# Editing a nanobody against a lectin-like protein from Pyronemataceae

The target was a Pyronemataceae protein annotated "similar to lectin, partial [Colletotrichum higginsianum] acc. no. CCF41523".

Target sequence, possibly a single domain: MRSTLMITAVVGLFMGSVWSQSQTPDGSCGGINKFLCNNPAFGSCCSSSGYCGTGMDYCGQGCQATFSNSTTSCMTKPPSSNGNCGGAENITCSGGPYDGSCCSKYGFCGKTASFCSTLGGCQAEFGAACTLP

Starting nanobody, numbered sequentially rather than by an antibody scheme: EVQLVESGGGLVQTGDSLRLSCAASGSTSGINAVAWFRQAPGKQRELVARVFSSGRIYYADFAKVRFTISRDTAKQTVYLQMSSLRPEDTAVYYCAVDKKGARYWGQGTQVTVSS

The two are predicted to dock like this:
Amino acid sequence: MRSTLMITAVVGLFMGSVWSQSQTPDGSCGGINKFLCNNPAFGSCCSSSGYCGTGMDYCGQGCQATFSNSTTSCMTKPPSSNGNCGGAENITCSGGPYDGSCCSKYGFCGKTASFCSTLGGCQAEFGAACTLP
Amino acid sequence: EVQLVESGGGLVQTGDSLRLSCAASGSTSGINAVAWFRQAPGKQRELVARVFSSGRIYYADFAKVRFTISRDTAKQTVYLQMSSLRPEDTAVYYCAVDKKGARYWGQGTQVTVSS
Repeated sequence: MRSTLMITAVVGLFMGSVWSQSQTPDGSCGGINKFLCNNPAFGSCCSSSGYCGTGMDYCGQGCQATFSNSTTSCMTKPPSSNGNCGGAENITCSGGPYDGSCCSKYGFCGKTASFCSTLGGCQAEFGAACTLP
Repeated sequence: EVQLVESGGGLVQTGDSLRLSCAASGSTSGINAVAWFRQAPGKQRELVARVFSSGRIYYADFAKVRFTISRDTAKQTVYLQMSSLRPEDTAVYYCAVDKKGARYWGQGTQVTVSS
């Protein structure tokens, strides 16, 4: 893969590499400039809003792995920030505002039997332990 | 819904000191960091100093000897103490708050350093 260096040397400083991503100069990331969160001044995770930081607000649900310091910077099983769980992002009800909730078969965090019943399709991987029946 | 107001800028001479203030109002929950940036005419905005919620502080190379960032949490105010000012420090200085994955800016305060 080759990228023309208009991104890193728009002032005519093509230092050779076609795949160099620009380190964030100001803590912004992704978006049209495609800055990376590999600058220790700002943090390693690119939030869904396009800013570098640490902790759940940056590395959790919505974290942009492509623009984070490394592909492992984002949480692999982020706690839910909105009550959704499961899905392609592997969102868990555990460890955030919904801690203690089960993940229903429909991908929502809750604590009643409709969320937690094994027979009802509770997703044990993405929340508190499911309960029988 | 955080609002930021900078103050303390002005016209000074080379070698002078200034203290900038950034007063925050509104919701301050979820703050990850507070920072000062500056933008000289015709140049890109650049980081001056940043204080993380942990208390860790970062300074740009040009600032780390002459500038000090500090925070008064009781007053919800962040300060930038600038000493030994030089003409190249002339810029609009902006306060920024990183909160819940986003960034919020103040209006900026002008600092002009004459030779």

Nothing was measured in the lab; all structures and effects on binding were computed predictions.

## F52V/K100R

F52V/K100R scored above the starting design and became the incumbent. In CDR2, Val52 gave up the packing of Phe52 against target Phe42, while in CDR3, Arg100 lay against target Asp57 as the lysine had. Binder Asn32 gained hydrogen bonds to target Asp57 and Tyr58, which may have outweighed the loss. Neither edit could be credited alone.

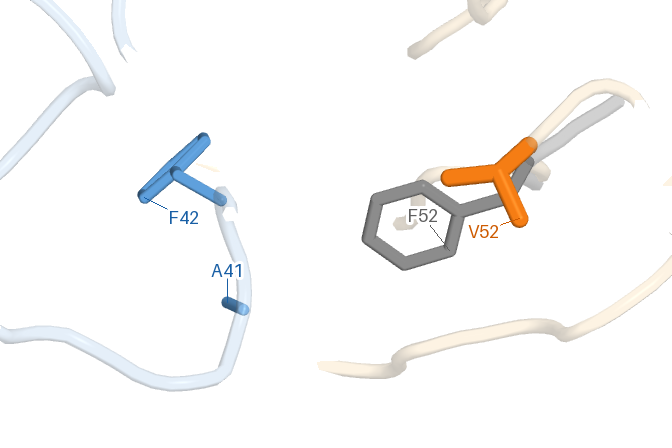
F52V near target Ala41 and Phe42, with the old side chain gray, the new one orange and target residues blue. These views use one predicted model apiece and draw its polar contacts as dashes; the discussion ignores those that don't recur across predictions.

## G101K

G101K was predicted to impair binding severely. Lys101 in CDR3 kept the glycine's backbone hydrogen bond to target Ser47, added packing against Ser47 and Asp57, and hydrogen-bonded to target Ser81 and the Gln61 backbone. Target Tyr58 lost its bond to binder Asn32 but gained one to the Arg100 backbone. These mostly richer contacts did not explain the drop.

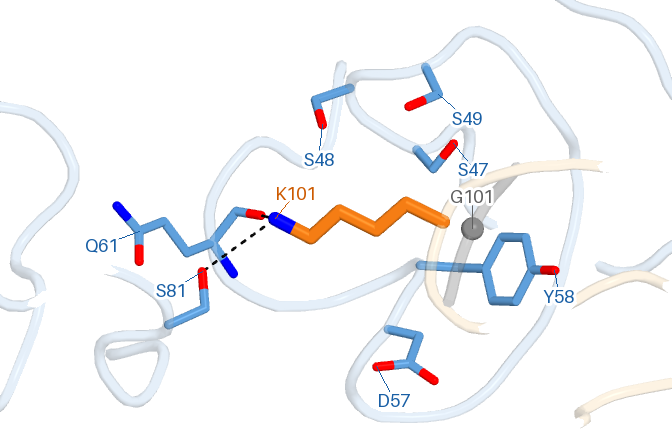
G101K among target Ser47, Asp57, Gln61 and Ser81.

## R103I

The R103I mutant scored far below the incumbent. Arg103 in CDR3 had hydrogen-bonded to the backbone of target Asp26 and rested on target Tyr51. An isoleucine side chain cannot donate that bond, which may be why the mutant could not be placed reliably.

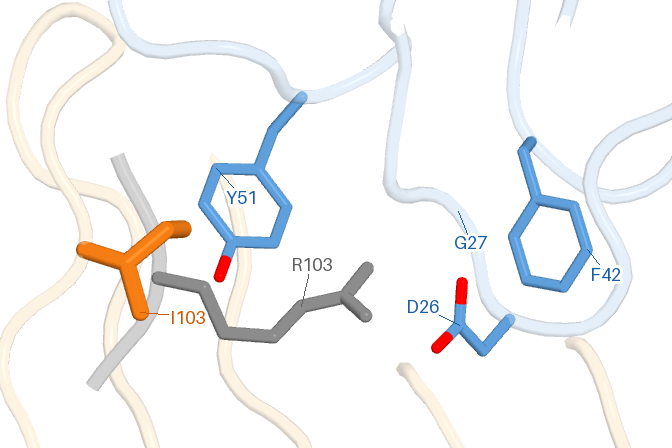
R103I beside target Asp26 and Tyr51.

## G30Q/R50N/G101M

Together, G30Q/R50N/G101M were computed to be highly unfavorable. In the incumbent, Gly30 in CDR1 grazed target Asp57, Arg50 in CDR2 engaged target Phe42 and the Ala41 backbone, and Gly101 bonded to target Ser47. The mutant's pose was uncertain; shortening residue 50 and enlarging residue 101 were both plausible causes.

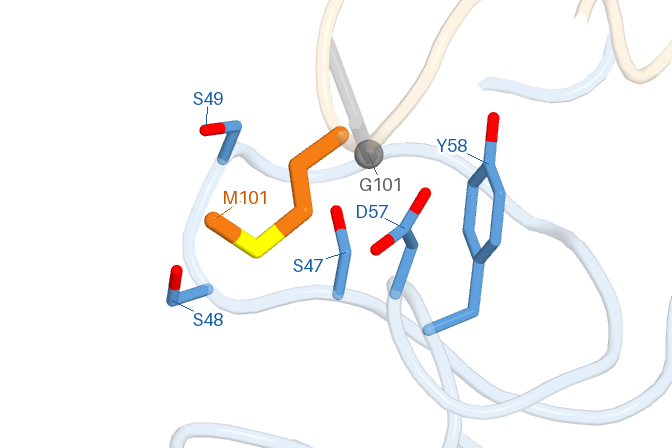
G101M near target Ser47, Asp57 and Tyr58.

## N32F

N32F was predicted to boost binding and was carried forward. This CDR1 position traded hydrogen bonds with target Asp57 and Tyr58 for packing across target Gly53, Thr54 and Tyr58. Glycine leaves its backbone exposed, so that patch probably suited a flat ring.

Elsewhere, binder Leu47 reached target Asp26, the Gly101 backbone bonded to target Tyr58, and the binder's own Tyr58 exchanged its contacts with target Pro40 for packing on Phe42.

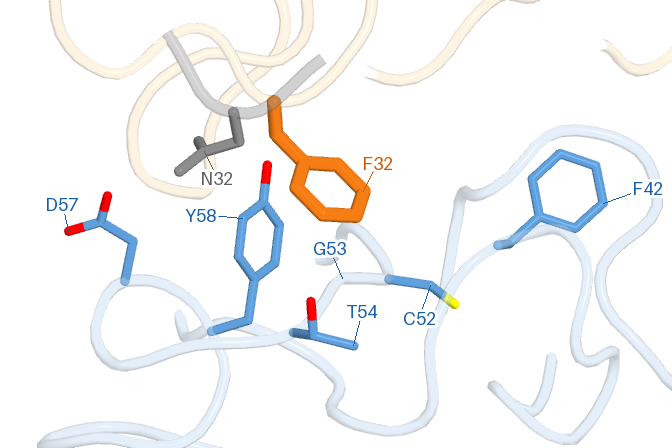
N32F with target Gly53, Thr54 and Tyr58.

## G30H/R50W/I57T

G30H/R50W/I57T scored above the incumbent and replaced it. His30, like the glycine, only brushed target Asp57, and CDR2 position 57 had no lasting contact before or after. Trp50 took over the arginine's packing against target Phe42. A broad indole may partner that phenyl ring better, although no mutant isolated this edit.

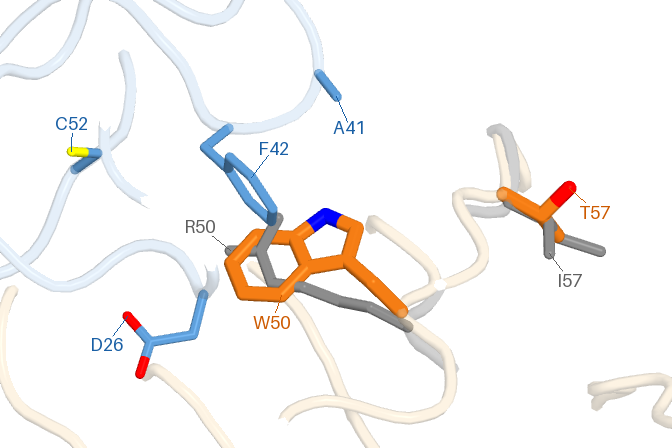
R50W and I57T with target Asp26, Ala41 and Phe42.

## F32E/W50H/R103A

Predicted binding was sharply diminished by F32E/W50H/R103A. No dependable pose emerged, but the old contacts suggested several costs: a charge replaced the ring over target Gly53, a smaller ring replaced the indole on target Phe42, and the side chain bonding to target Asp26 disappeared.

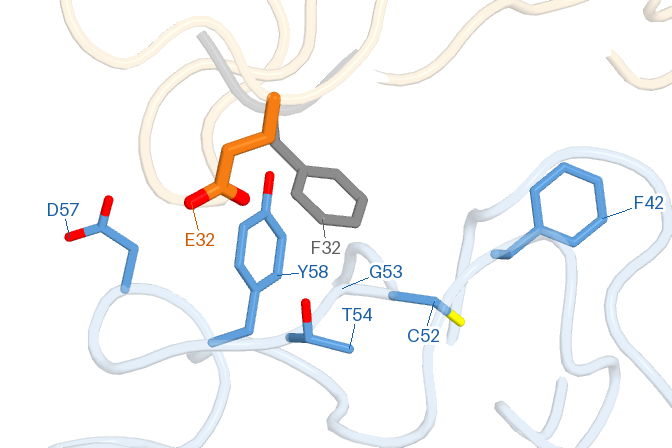
F32E laid onto the earlier design's pose, near target Gly53, Thr54 and Tyr58.

## R103L

R103L was computed to be strongly unfavorable, and its placement was uncertain. Leucine might offer target Tyr51 a hydrophobic surface, but like isoleucine it lacks arginine's reach, charge and ability to bond to the target Asp26 backbone. Hydrophobicity alone apparently did not suffice.

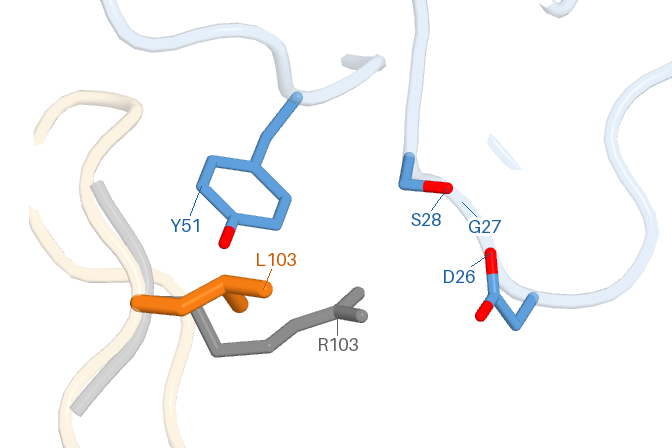
R103L overlaid on the earlier design's pose, beside target Asp26 and Tyr51.

## R56E

R56E scored about level with the incumbent and was not kept. Arg56 in CDR2 had packed against target Ala41 and hydrogen-bonded to its backbone, whereas Glu56 held no consistent contact. Since even charge reversal made little difference, that interaction probably contributed little.

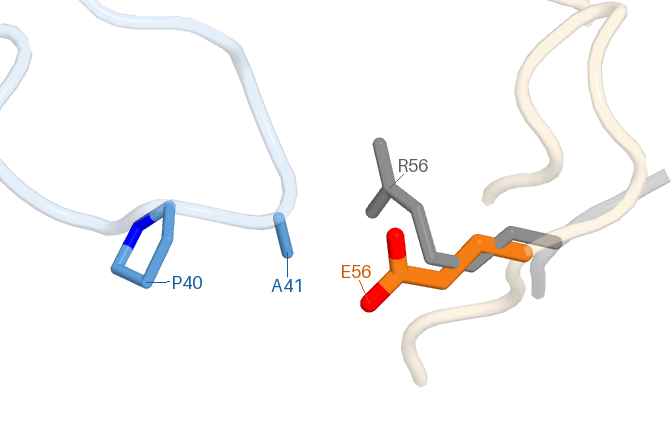
R56E near target Pro40 and Ala41.

## W50K/Y58R/A102E

W50K/Y58R/A102E was predicted to diminish binding greatly. Binder Trp50 and Tyr58 had both leaned on target Phe42, with the tyrosine also covering Ala41, while Ala102 in CDR3 skimmed target Ser49 and Tyr51. Swapping rings for charges may have dismantled the hydrophobic cluster, but with an unreliable pose and simultaneous edits the cause stayed open.

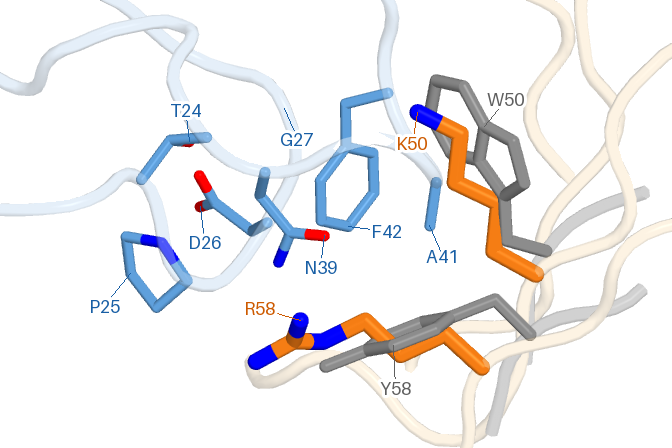
Y58R and W50K near target Asp26, Ala41 and Phe42.

## F32H/G101S

The F32H/G101S mutant scored below the incumbent. His32 still covered target Gly53 and Tyr58 and gained a hydrogen bond to the Phe42 backbone, but lost Thr54. Ser101 retained the backbone bond to target Ser47 and added packing on target Tyr58. Burying a more polar ring, giving up glycine, or both may have cost more than the new contacts returned.

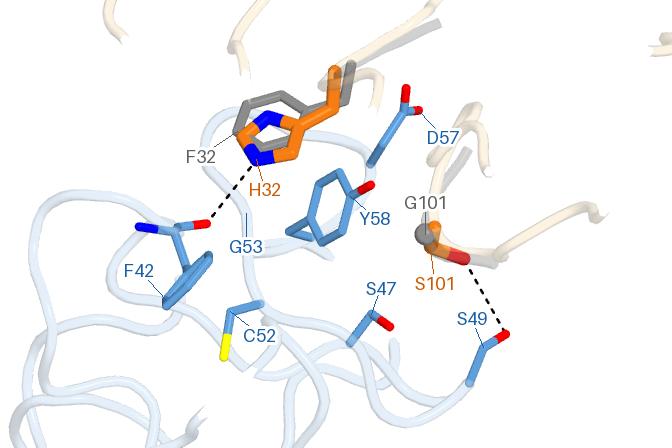
F32H and G101S with target Phe42, Ser47, Gly53 and Tyr58.

## F32Y/G101D

F32Y/G101D was computed to be very unfavorable and gave no trustworthy pose. Tyrosine added only a hydroxyl to the ring that had covered target Gly53, whereas Asp101 introduced a negative charge near target Asp57. The earlier G101K result made the second edit the likelier cause, without clearing the first.

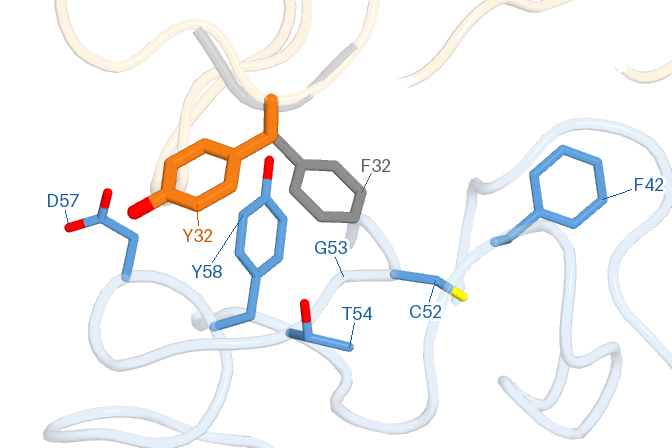
F32Y laid onto the earlier design's pose, by target Gly53, Thr54 and Tyr58.

## F32N/R103M

With F32N/R103M, the design scored far below the incumbent and could not be positioned with confidence. Asn32 undid the favorable aromatic edit, and methionine, though long, could not replace arginine's hydrogen bond to target Asp26. Earlier designs had held a pose with Asn32, so losing Arg103 probably contributed.

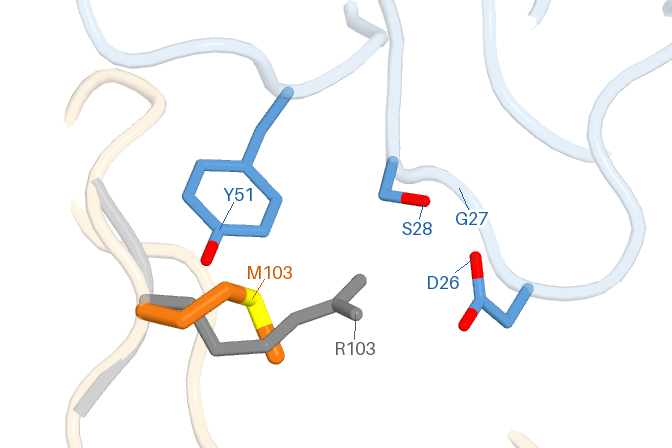
R103M superimposed on the earlier design's pose, near target Asp26 and Tyr51.

## G101R

G101R was predicted to impair binding heavily. Arg101 preserved the backbone bond to target Ser47 and added a hydrogen bond to the target Asp57 backbone, so again the contacts offered no explanation. Perhaps the CDR3 loop needed glycine's small size or backbone freedom.

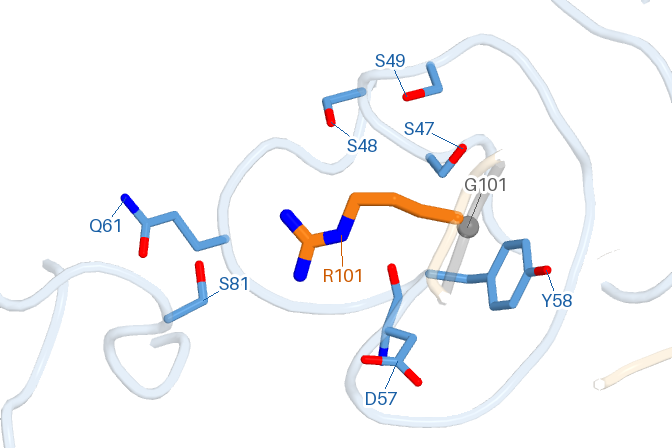
G101R among target Ser47, Asp57 and Tyr58.

## F32V/D98V

A large loss of predicted binding followed F32V/D98V, and the pose was unresolved. Valine was probably too short to span target Gly53, Thr54 and Tyr58 as Phe32 had. Asp98 in CDR3 had made only glancing contact with target Tyr58, though it might have supported the loop's shape.

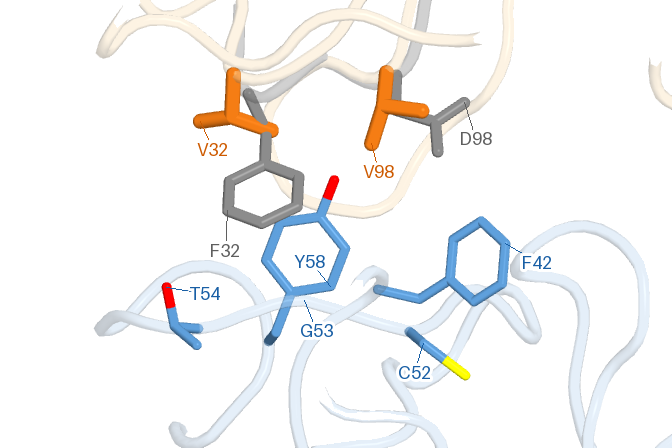
F32V and D98V laid onto the earlier design's pose, with target Gly53, Thr54 and Tyr58.

## F32W/Y58V

F32W/Y58V was computed to be roughly neutral, so the incumbent stayed. Trp32 covered the same target residues as phenylalanine, while binder Val58 in CDR2 kept target Phe42 and lost Ala41. Both positions seemed to tolerate these hydrophobic alternatives, although a gain at one could have masked a loss at the other.

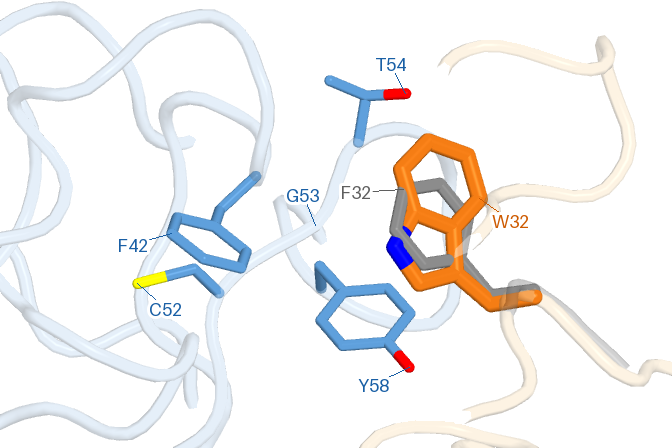
F32W beside target Gly53, Thr54 and Tyr58.

## Y58P/R100Y/G101F

Y58P/R100Y/G101F scored far below the incumbent, with no credible pose. The edits removed a ring from target Ala41 and Phe42, took a positive charge away from target Asp57, and put bulk where glycine had bonded to target Ser47. Any of these, or backbone strain from proline, could have been responsible.

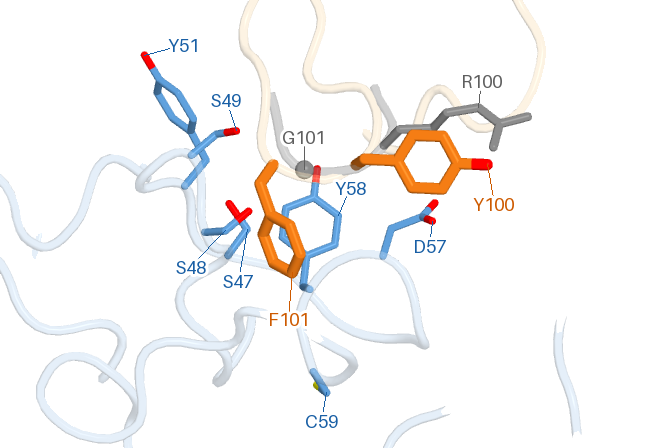
G101F and R100Y overlaid on the earlier design's pose, near target Ser47, Asp57 and Tyr58.

## G30H/N32F/R50W/F52V/I57T/K100R

The best design overall carried G30H/N32F/R50W/F52V/I57T/K100R. It scored far above the start, and its interface was predicted with confidence.

Final sequence: EVQLVESGGGLVQTGDSLRLSCAASGSTSHIFAVAWFRQAPGKQRELVAWVVSSGRTYYADFAKVRFTISRDTAKQTVYLQMSSLRPEDTAVYYCAVDKRGARYWGQGTQVTVSS

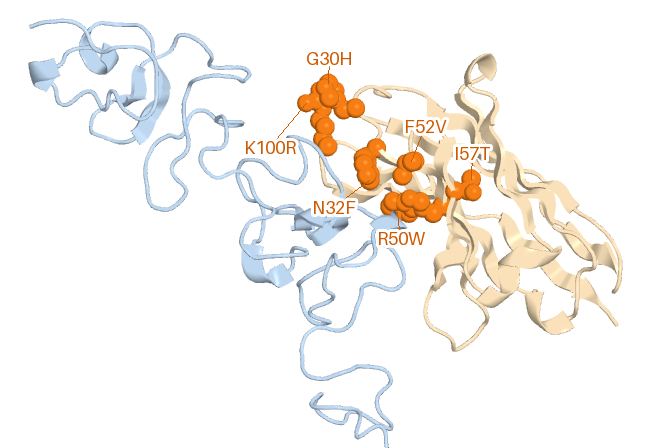
The whole final complex, with the target pale blue, the binder pale orange and side chains that differ from the start as orange spheres.

The predictions favored a hydrophobic aromatic ring at binder position 32, lying across target Gly53, Thr54 and Tyr58. Phenylalanine had the clearest support, with tryptophan a possible alternative. They also favored hydrophobic packing around target Phe42, supplied by binder Leu47, Trp50 and Tyr58, although Trp50 arrived only alongside other edits. Framework residues Phe37 and Leu47 rested against target Asp26 but were never varied.

In CDR3, the predictions favored keeping Gly101 at target Ser47 and Arg103 at target Asp26 and Tyr51. A positive residue at binder position 100 plausibly suited target Asp57, on weaker evidence, while binder Arg56 appeared dispensable. The edits to avoid were aliphatic replacements for Arg103 and long side chains at 101, even those that added contacts. Judging from combined edits only, other replacements for Gly101, small or charged residues at 32, and charges at both 50 and 58 were also disfavored.